The target is endonuclease YncB, a member of the thermonuclease family from Pseudomonadota. Its site combines a largely hydrophobic N-terminal helix, a helical surface rich in charged side chains, and nearby loops.

Target sequence: MRFVVYCMMFVGMVLAWSNLGATEAIPRFSICGDERRVNCVVDGDTFWMDGVKIRIADIDAPEIHPARCAGEQDLGDAATLRLQDLLNDGPFELRAIDRDEDQYGRKLRLIERGDQSIGEELVKEGVARRWEGRRRPWC

The starting design is a two-helix minibinder of 63 residues: LIRLIITQYRLFIRVARELREDYRRRGLSPELRIELIIFEIFYRIFKIQARIIIRREIRRRRA

The two are predicted to dock like this:
Amino acid sequence: MRFVVYCMMFVGMVLAWSNLGATEAIPRFSICGDERRVNCVVDGDTFWMDGVKIRIADIDAPEIHPARCAGEQDLGDAATLRLQDLLNDGPFELRAIDRDEDQYGRKLRLIERGDQSIGEELVKEGVARRWEGRRRPWC
Amino acid sequence: LIRLIITQYRLFIRVARELREDYRRRGLSPELRIELIIFEIFYRIFKIQARIIIRREIRRRRA
């Protein structure tokens, strides 16, 4: 077995504990809570920007309000935190698609930073999937 | 921090896949049995750690 991989797994766990409690500046996007939603992230594929609810059109992220199982909750929470980080990393552009809104009134947009898709980054990281016309179960 | 946790999940999934493949190809050897026990212990500890850290970050970042 992969002794080096075991060592990397152990070191990674220690480093994660060592980083608890780090302080950060106030970001543009928060995680949505009880306050009026202006700039906040709902989950890994949905966020509010300037009071408008936006669905990232090319991906599907685990649902967490509510999640259907513990695995969906855990992965969805990670996706939510990653989307927040990505949106706060710098300026980005919204690109309209053929359909402006979904059946729920959310604006359907691709989120791009230069040549990079933020939705694709979430898929690459394994916290989201490409949208295939239907939701795939996470449980 | 969150990227580190995601990277750790990927490593555990990779190791789980490799262990499953070893079992399929060679059956359960004494060496593989030890690796499975170690893996299970580390993965269980990691899942608890990841959940604690992620939940704390969600609360800290909530508006």

All structures here are computed, as is every verdict on whether a swap helps or harms binding; nothing is measured. Each mutant is made from the best design so far, the incumbent. Residues belong to the binder unless marked as the target's.

## Mutant 1

After glutamate 35 to alanine and isoleucine 53 to proline, the binder shows a large loss in predicted affinity relative to the start. Glu35 formed a salt bridge with target Arg2, and Ile53 lay against target Ala16 and Leu20. No reliable pose emerges; the missing charge or a proline-distorted second helix could be responsible.

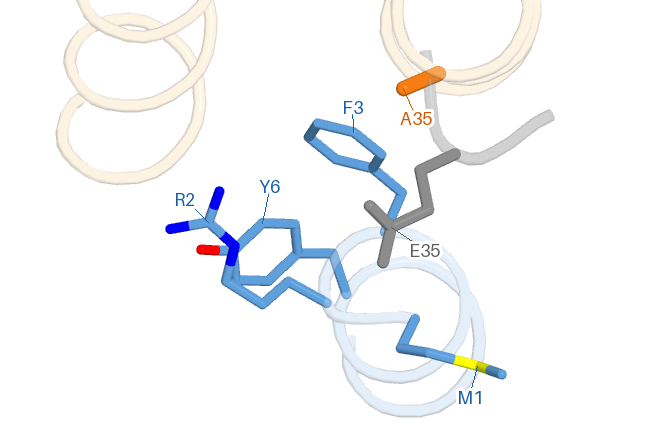
Glutamate 35 to alanine near target Arg2, Phe3 and Tyr6, with the old side chain gray, the new orange and the target blue. Throughout, dashed lines are the polar contacts of just the one model drawn; a bond that most other predictions lack is treated as absent in the text.

## Mutant 2

Should the binder carry leucine 1 to glutamine and arginine 61 to leucine, its affinity is predicted to fall steeply. Leu1 touched target Ala16 and Asn19, while Arg61 hydrogen-bonded to target Gln84 and paired with target Asp85. The new placement is uncertain, but leucine cannot supply those polar side-chain bonds.

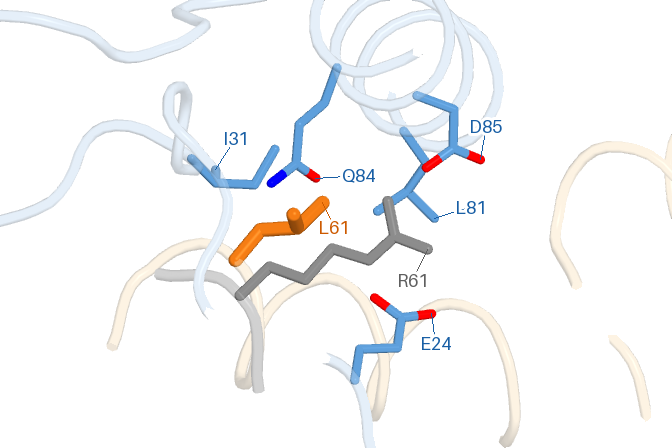
Arginine 61 to leucine, overlaid on the earlier pose, near target Gln84 and Asp85.

## Mutant 3

Carrying isoleucine 6 to alanine and glutamine 8 to glutamate, the binder is expected to attach far less firmly. Ile6 rested on target Arg82 and Val127, and Gln8 hydrogen-bonded to the backbone of target Met9. Without a dependable pose, reduced packing and a lost hydrogen-bond donor are only likely causes.

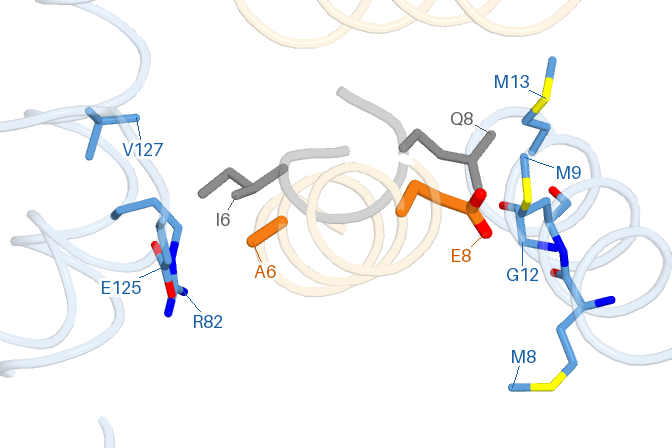
Glutamine 8 to glutamate and isoleucine 6 to alanine, near target Met9, Arg82 and Val127.

## Mutant 4

After lysine 47 to isoleucine and alanine 63 to lysine, the binder gains predicted affinity. Neither residue at 47 makes steady contact. Lys63 keeps alanine's backbone hydrogen bond to target Ile31, adds one to target Glu35 and touches target Ser30. The tail may be better anchored, though neither swap is isolated. Both enter the incumbent.

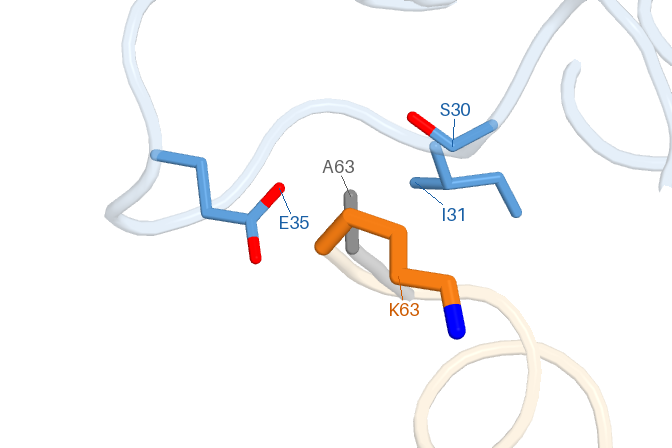
Alanine 63 to lysine beside target Ser30, Ile31 and Glu35.

## Mutant 5

Should the binder carry glutamine 8 to asparagine, glutamine 49 to alanine, arginine 61 to histidine and lysine 63 to arginine, its modelled affinity falls. The shorter Asn8 and Ala49 only graze the target, and His61 loses target Leu81 and the Asp85 salt bridge. Arg63's added backbone bond to target Asp34 apparently cannot compensate.

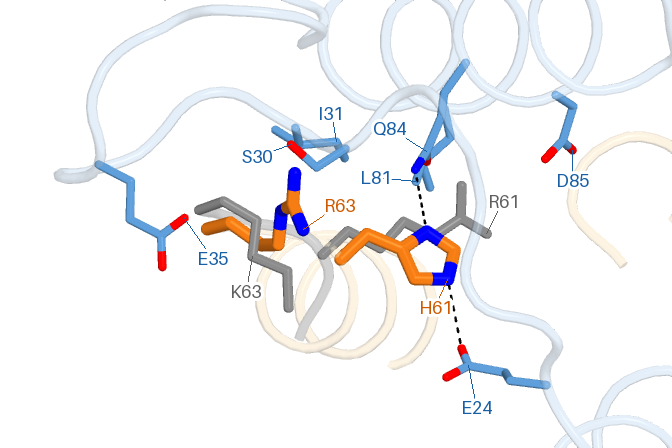
Lysine 63 to arginine and arginine 61 to histidine, near target Ile31, Glu35 and Asp85.

## Mutant 6

Carrying glutamine 8 to tyrosine, the binder is predicted to attach more firmly. Tyr8 trades glutamine's contacts with target Met9 and Gly12 for packing against target Val14. An aromatic ring may suit this hydrophobic helix, but the contacts, which also thin out elsewhere, do not clearly explain the gain. Tyr8 is kept.

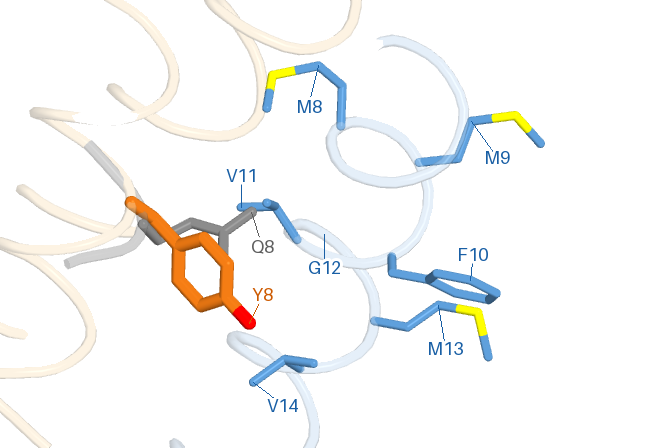
Glutamine 8 to tyrosine beside target Met9, Gly12 and Val14.

## Mutant 7

After isoleucine 53 to proline and arginine 61 to glutamate, computed affinity drops far below the incumbent's. The binder cannot be placed reliably. Ile53 had no stable contact, but proline probably disrupts its helix, and Glu61 would face target Asp85 with a like charge where arginine formed a salt bridge.

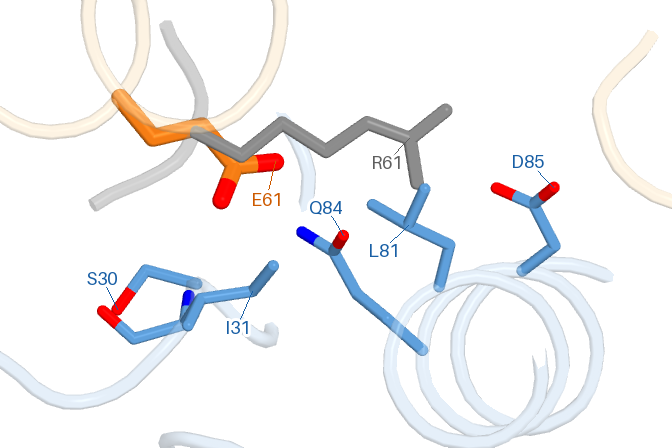
Arginine 61 to glutamate, overlaid on the earlier pose, near target Gln84 and Asp85.

## Mutant 8

Should the binder carry arginine 3 to glutamate and arginine 51 to asparagine, its predicted affinity falls sharply. Arg3 paired with target Glu125, and Arg51 with target Asp74. No trustworthy pose remains, plausibly because these acids lose their positive partners.

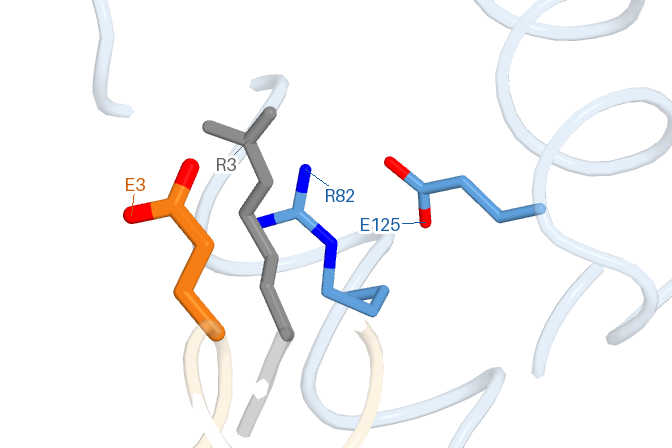
Arginine 3 to glutamate near target Arg82 and Glu125.

## Mutant 9

Carrying leucine 1 to glutamine, isoleucine 2 to valine, leucine 11 to methionine and phenylalanine 39 to histidine, the binder is expected to attach more firmly. Positions 1, 11 and 39 lacked steady contacts. Now Gln1 brushes the target, Met11 meets target Met9, and His39 hydrogen-bonds to target Tyr6, as phenylalanine could not. Val2 keeps target Leu81 and Arg82 and adds Ala78. Any of these may contribute, and all four swaps carry forward.

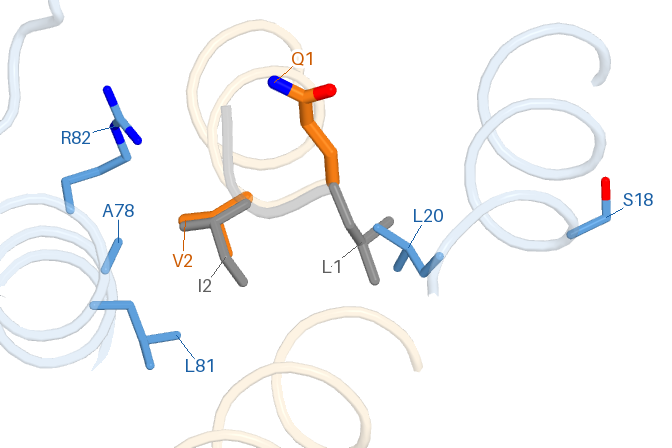
Isoleucine 2 to valine and leucine 1 to glutamine, near target Leu20, Ala78 and Leu81.

## Mutant 10

After arginine 3 to tryptophan, the binder loses predicted affinity relative to the incumbent. Trp3 still leans on target Arg82, without the charge repulsion, but gives up target Glu125. A positive charge near that acid seems worth the repulsion.

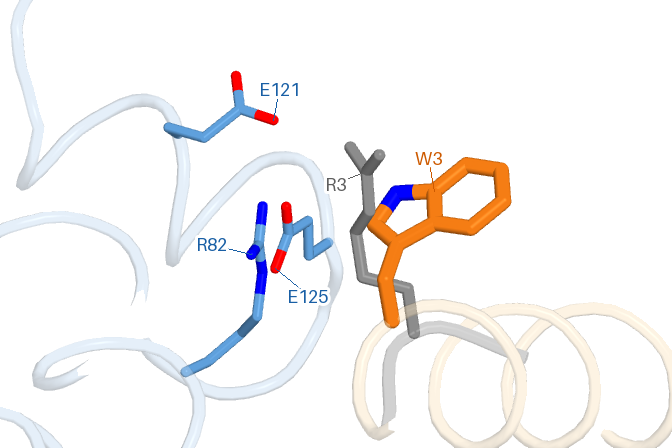
Arginine 3 to tryptophan near target Arg82, Glu121 and Glu125.

## Mutant 11

Should the binder carry tyrosine 8 to glutamine, methionine 11 to leucine, histidine 39 to phenylalanine and arginine 61 to leucine, its computed affinity plunges. The pose is unresolved. Losing the His39 bond to target Tyr6 and the Arg61 bonds to target Gln84 and Asp85 may loosen separate parts of the interface together.

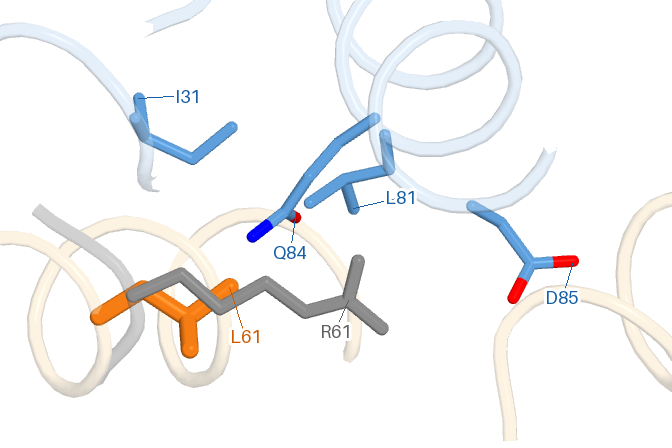
Arginine 61 to leucine beside target Ile31, Leu81, Gln84 and Asp85.

## Mutant 12

Carrying glutamine 1 to leucine, tyrosine 8 to glutamate, aspartate 22 to glutamate and lysine 63 to alanine, the binder is predicted to attach less firmly. Position 1 stays marginal. Glu8 loses target Met13, Glu22 drops the salt bridge to target Arg2 despite keeping its charge, and Ala63 releases target Ser30 and Glu35. The cost may be shared.

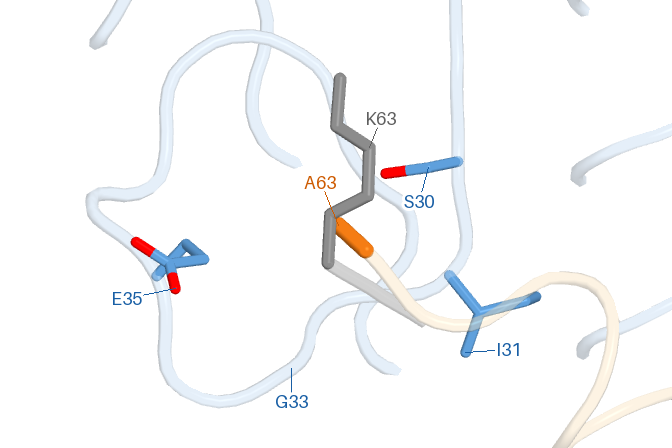
Lysine 63 to alanine beside target Ser30, Ile31 and Glu35.

## Mutant 13

After leucine 4 to glutamine, glutamate 35 to leucine, isoleucine 58 to aspartate and lysine 63 to arginine, the binder shows a large loss in modelled affinity. No convincing complex forms. Leu35 cannot pair with target Arg2, and Asp58 would put a charge where isoleucine packed against target Ile31, Asp77 and Leu81, probably repelling that aspartate.

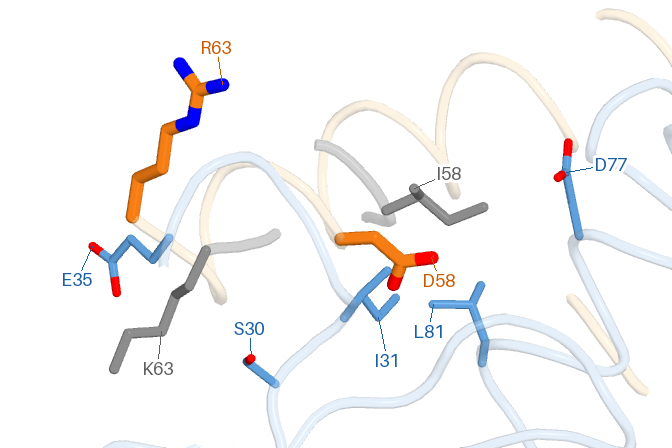
Lysine 63 to arginine and isoleucine 58 to aspartate, overlaid on the earlier pose, near target Glu35, Asp77 and Leu81.

## Mutant 14

Should the binder carry isoleucine 5 to leucine, phenylalanine 46 to leucine, isoleucine 58 to alanine and lysine 63 to arginine, its affinity is expected to fall greatly. Ile5 and Phe46 touched target Trp17, with Phe46 also covering target Met13. The new contacts are uncertain, but smaller side chains at 46 and 58 could leave hydrophobic surface uncovered.

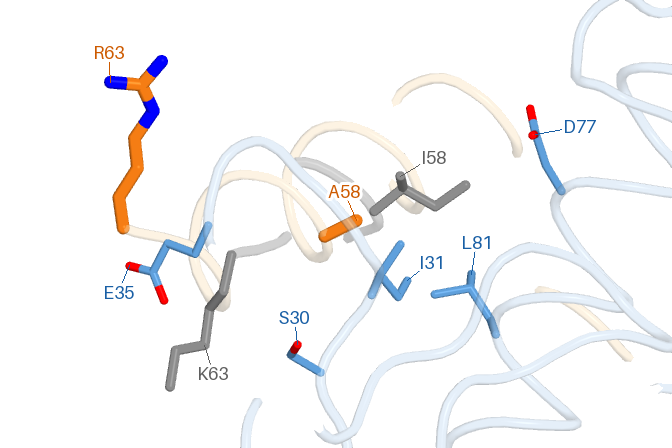
Lysine 63 to arginine and isoleucine 58 to alanine, overlaid on the earlier pose, near target Ile31, Glu35 and Leu81.

## Mutant 15

Carrying arginine 10 to isoleucine and isoleucine 58 to leucine, the binder is modelled as attaching more firmly. Ile10 stays against target Gly126 but forfeits arginine's hydrogen bonds to the backbone of target Lys124 and Glu125. Leu58 retains isoleucine's neighbours and adds target Thr80. Better packing may outweigh the lost bonds, and both swaps join the incumbent.

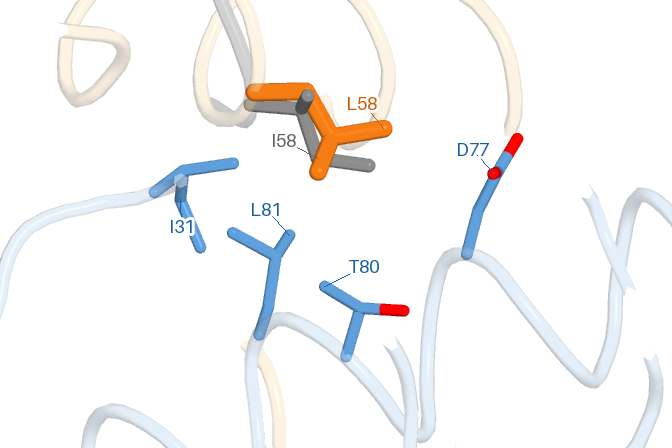
Isoleucine 58 to leucine among target Ile31, Asp77, Thr80 and Leu81.

## Mutant 16

After tyrosine 8 to glutamate, the binder suffers a large loss in predicted affinity. In the incumbent, Tyr8 lies across target Met9, Gly12 and Met13, hydrogen-bonding to the methionines' backbone. Glu8 only touches target Met9. A carboxylate probably fits poorly here, being costly to bury and unable to donate hydrogen bonds.

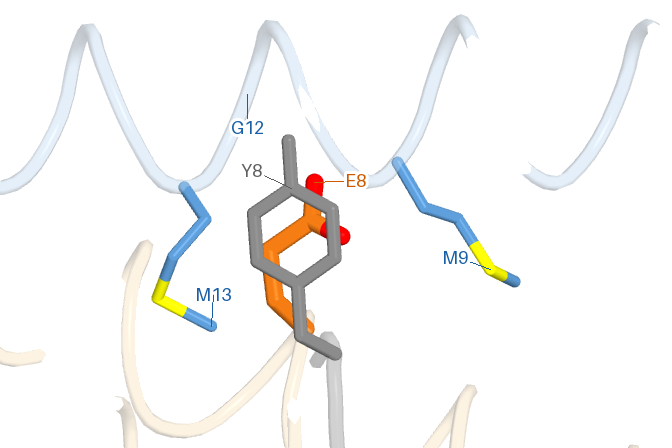
Tyrosine 8 to glutamate beside target Met9, Gly12 and Met13.

## Mutant 17

Should the binder carry leucine 4 to phenylalanine, isoleucine 38 to phenylalanine, arginine 51 to lysine and lysine 63 to arginine, its computed affinity falls steeply. Phe38 and Lys51 preserve the old contacts, and Arg63 gains a salt bridge to target Glu35. However, Phe4 only skims target Ala16, and hydrogen bonds from Tyr8 to target Met13 and His39 to target Tyr6 disappear. The bulkier rings may disturb the fit.

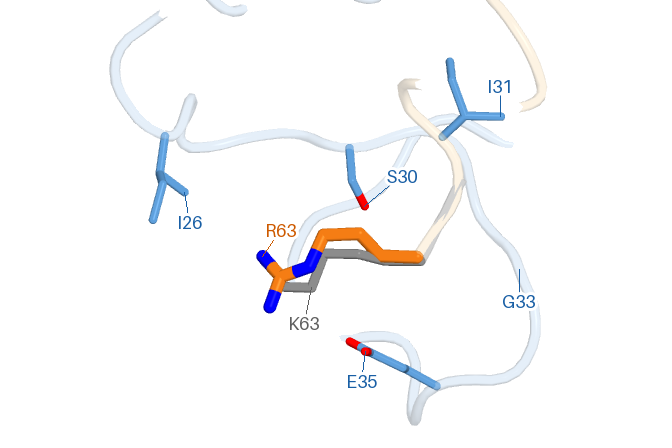
Lysine 63 to arginine near target Ser30, Ile31 and Glu35.

## Mutant 18

Carrying isoleucine 6 to leucine and lysine 63 to tyrosine, the binder is predicted to attach far less firmly. Leu6 keeps isoleucine's partners, whereas Tyr63 loses the backbone bonds to target Ile31 and Glu35 and scarcely reaches that loop. A loosened tail is the likelier cause, though neither swap is tested alone.

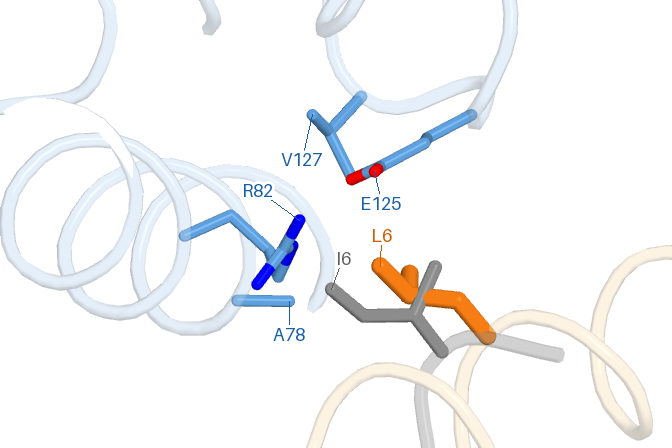
Isoleucine 6 to leucine near target Ala78, Arg82 and Val127.

## What the target wants

Mutant 15 is the overall best, with predicted binding far stronger than the start's: QVRLIITYYIMFIRVARELREDYRRRGLSPELRIELIIHEIFYRIFIIQARIIIRRELRRRRK

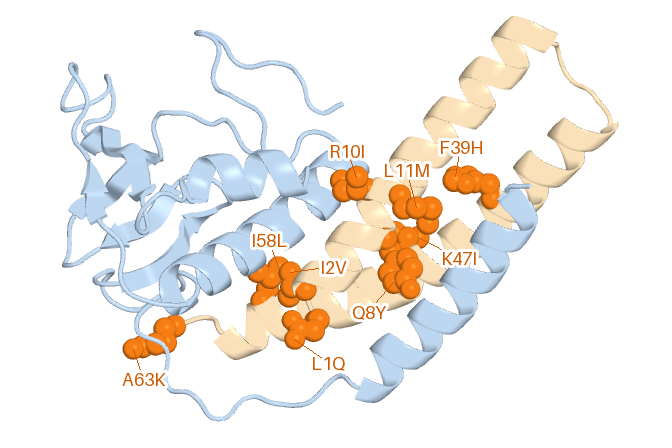
The final complex, with the target pale blue, the binder pale orange and side chains that differ from the start as orange spheres.

Along the target's N-terminal helix, the predictions favor hydrophobic cover with well-placed hydrogen bonds. Tyr8 has the clearest support, from single swaps. Met11, His39 and Phe46 also line this helix, while Glu18, Asp22 and Glu35 pair with target Arg2.

Elsewhere they favor arginines at 3, 51 and 61, facing target Glu125, Asp74 and Asp85 respectively, aliphatic side chains such as Ile6, Ile10 and Leu58, and a tail ending in Lys63 that bonds to the backbone of the target loop around Ile31. Most of this evidence comes from combined swaps.

The predictions argue against glutamate at 8 and tryptophan at 3 and, less directly, against proline in the second helix, a small or acidic residue at 58, tyrosine at 63, and removing the salt bridge of Arg61.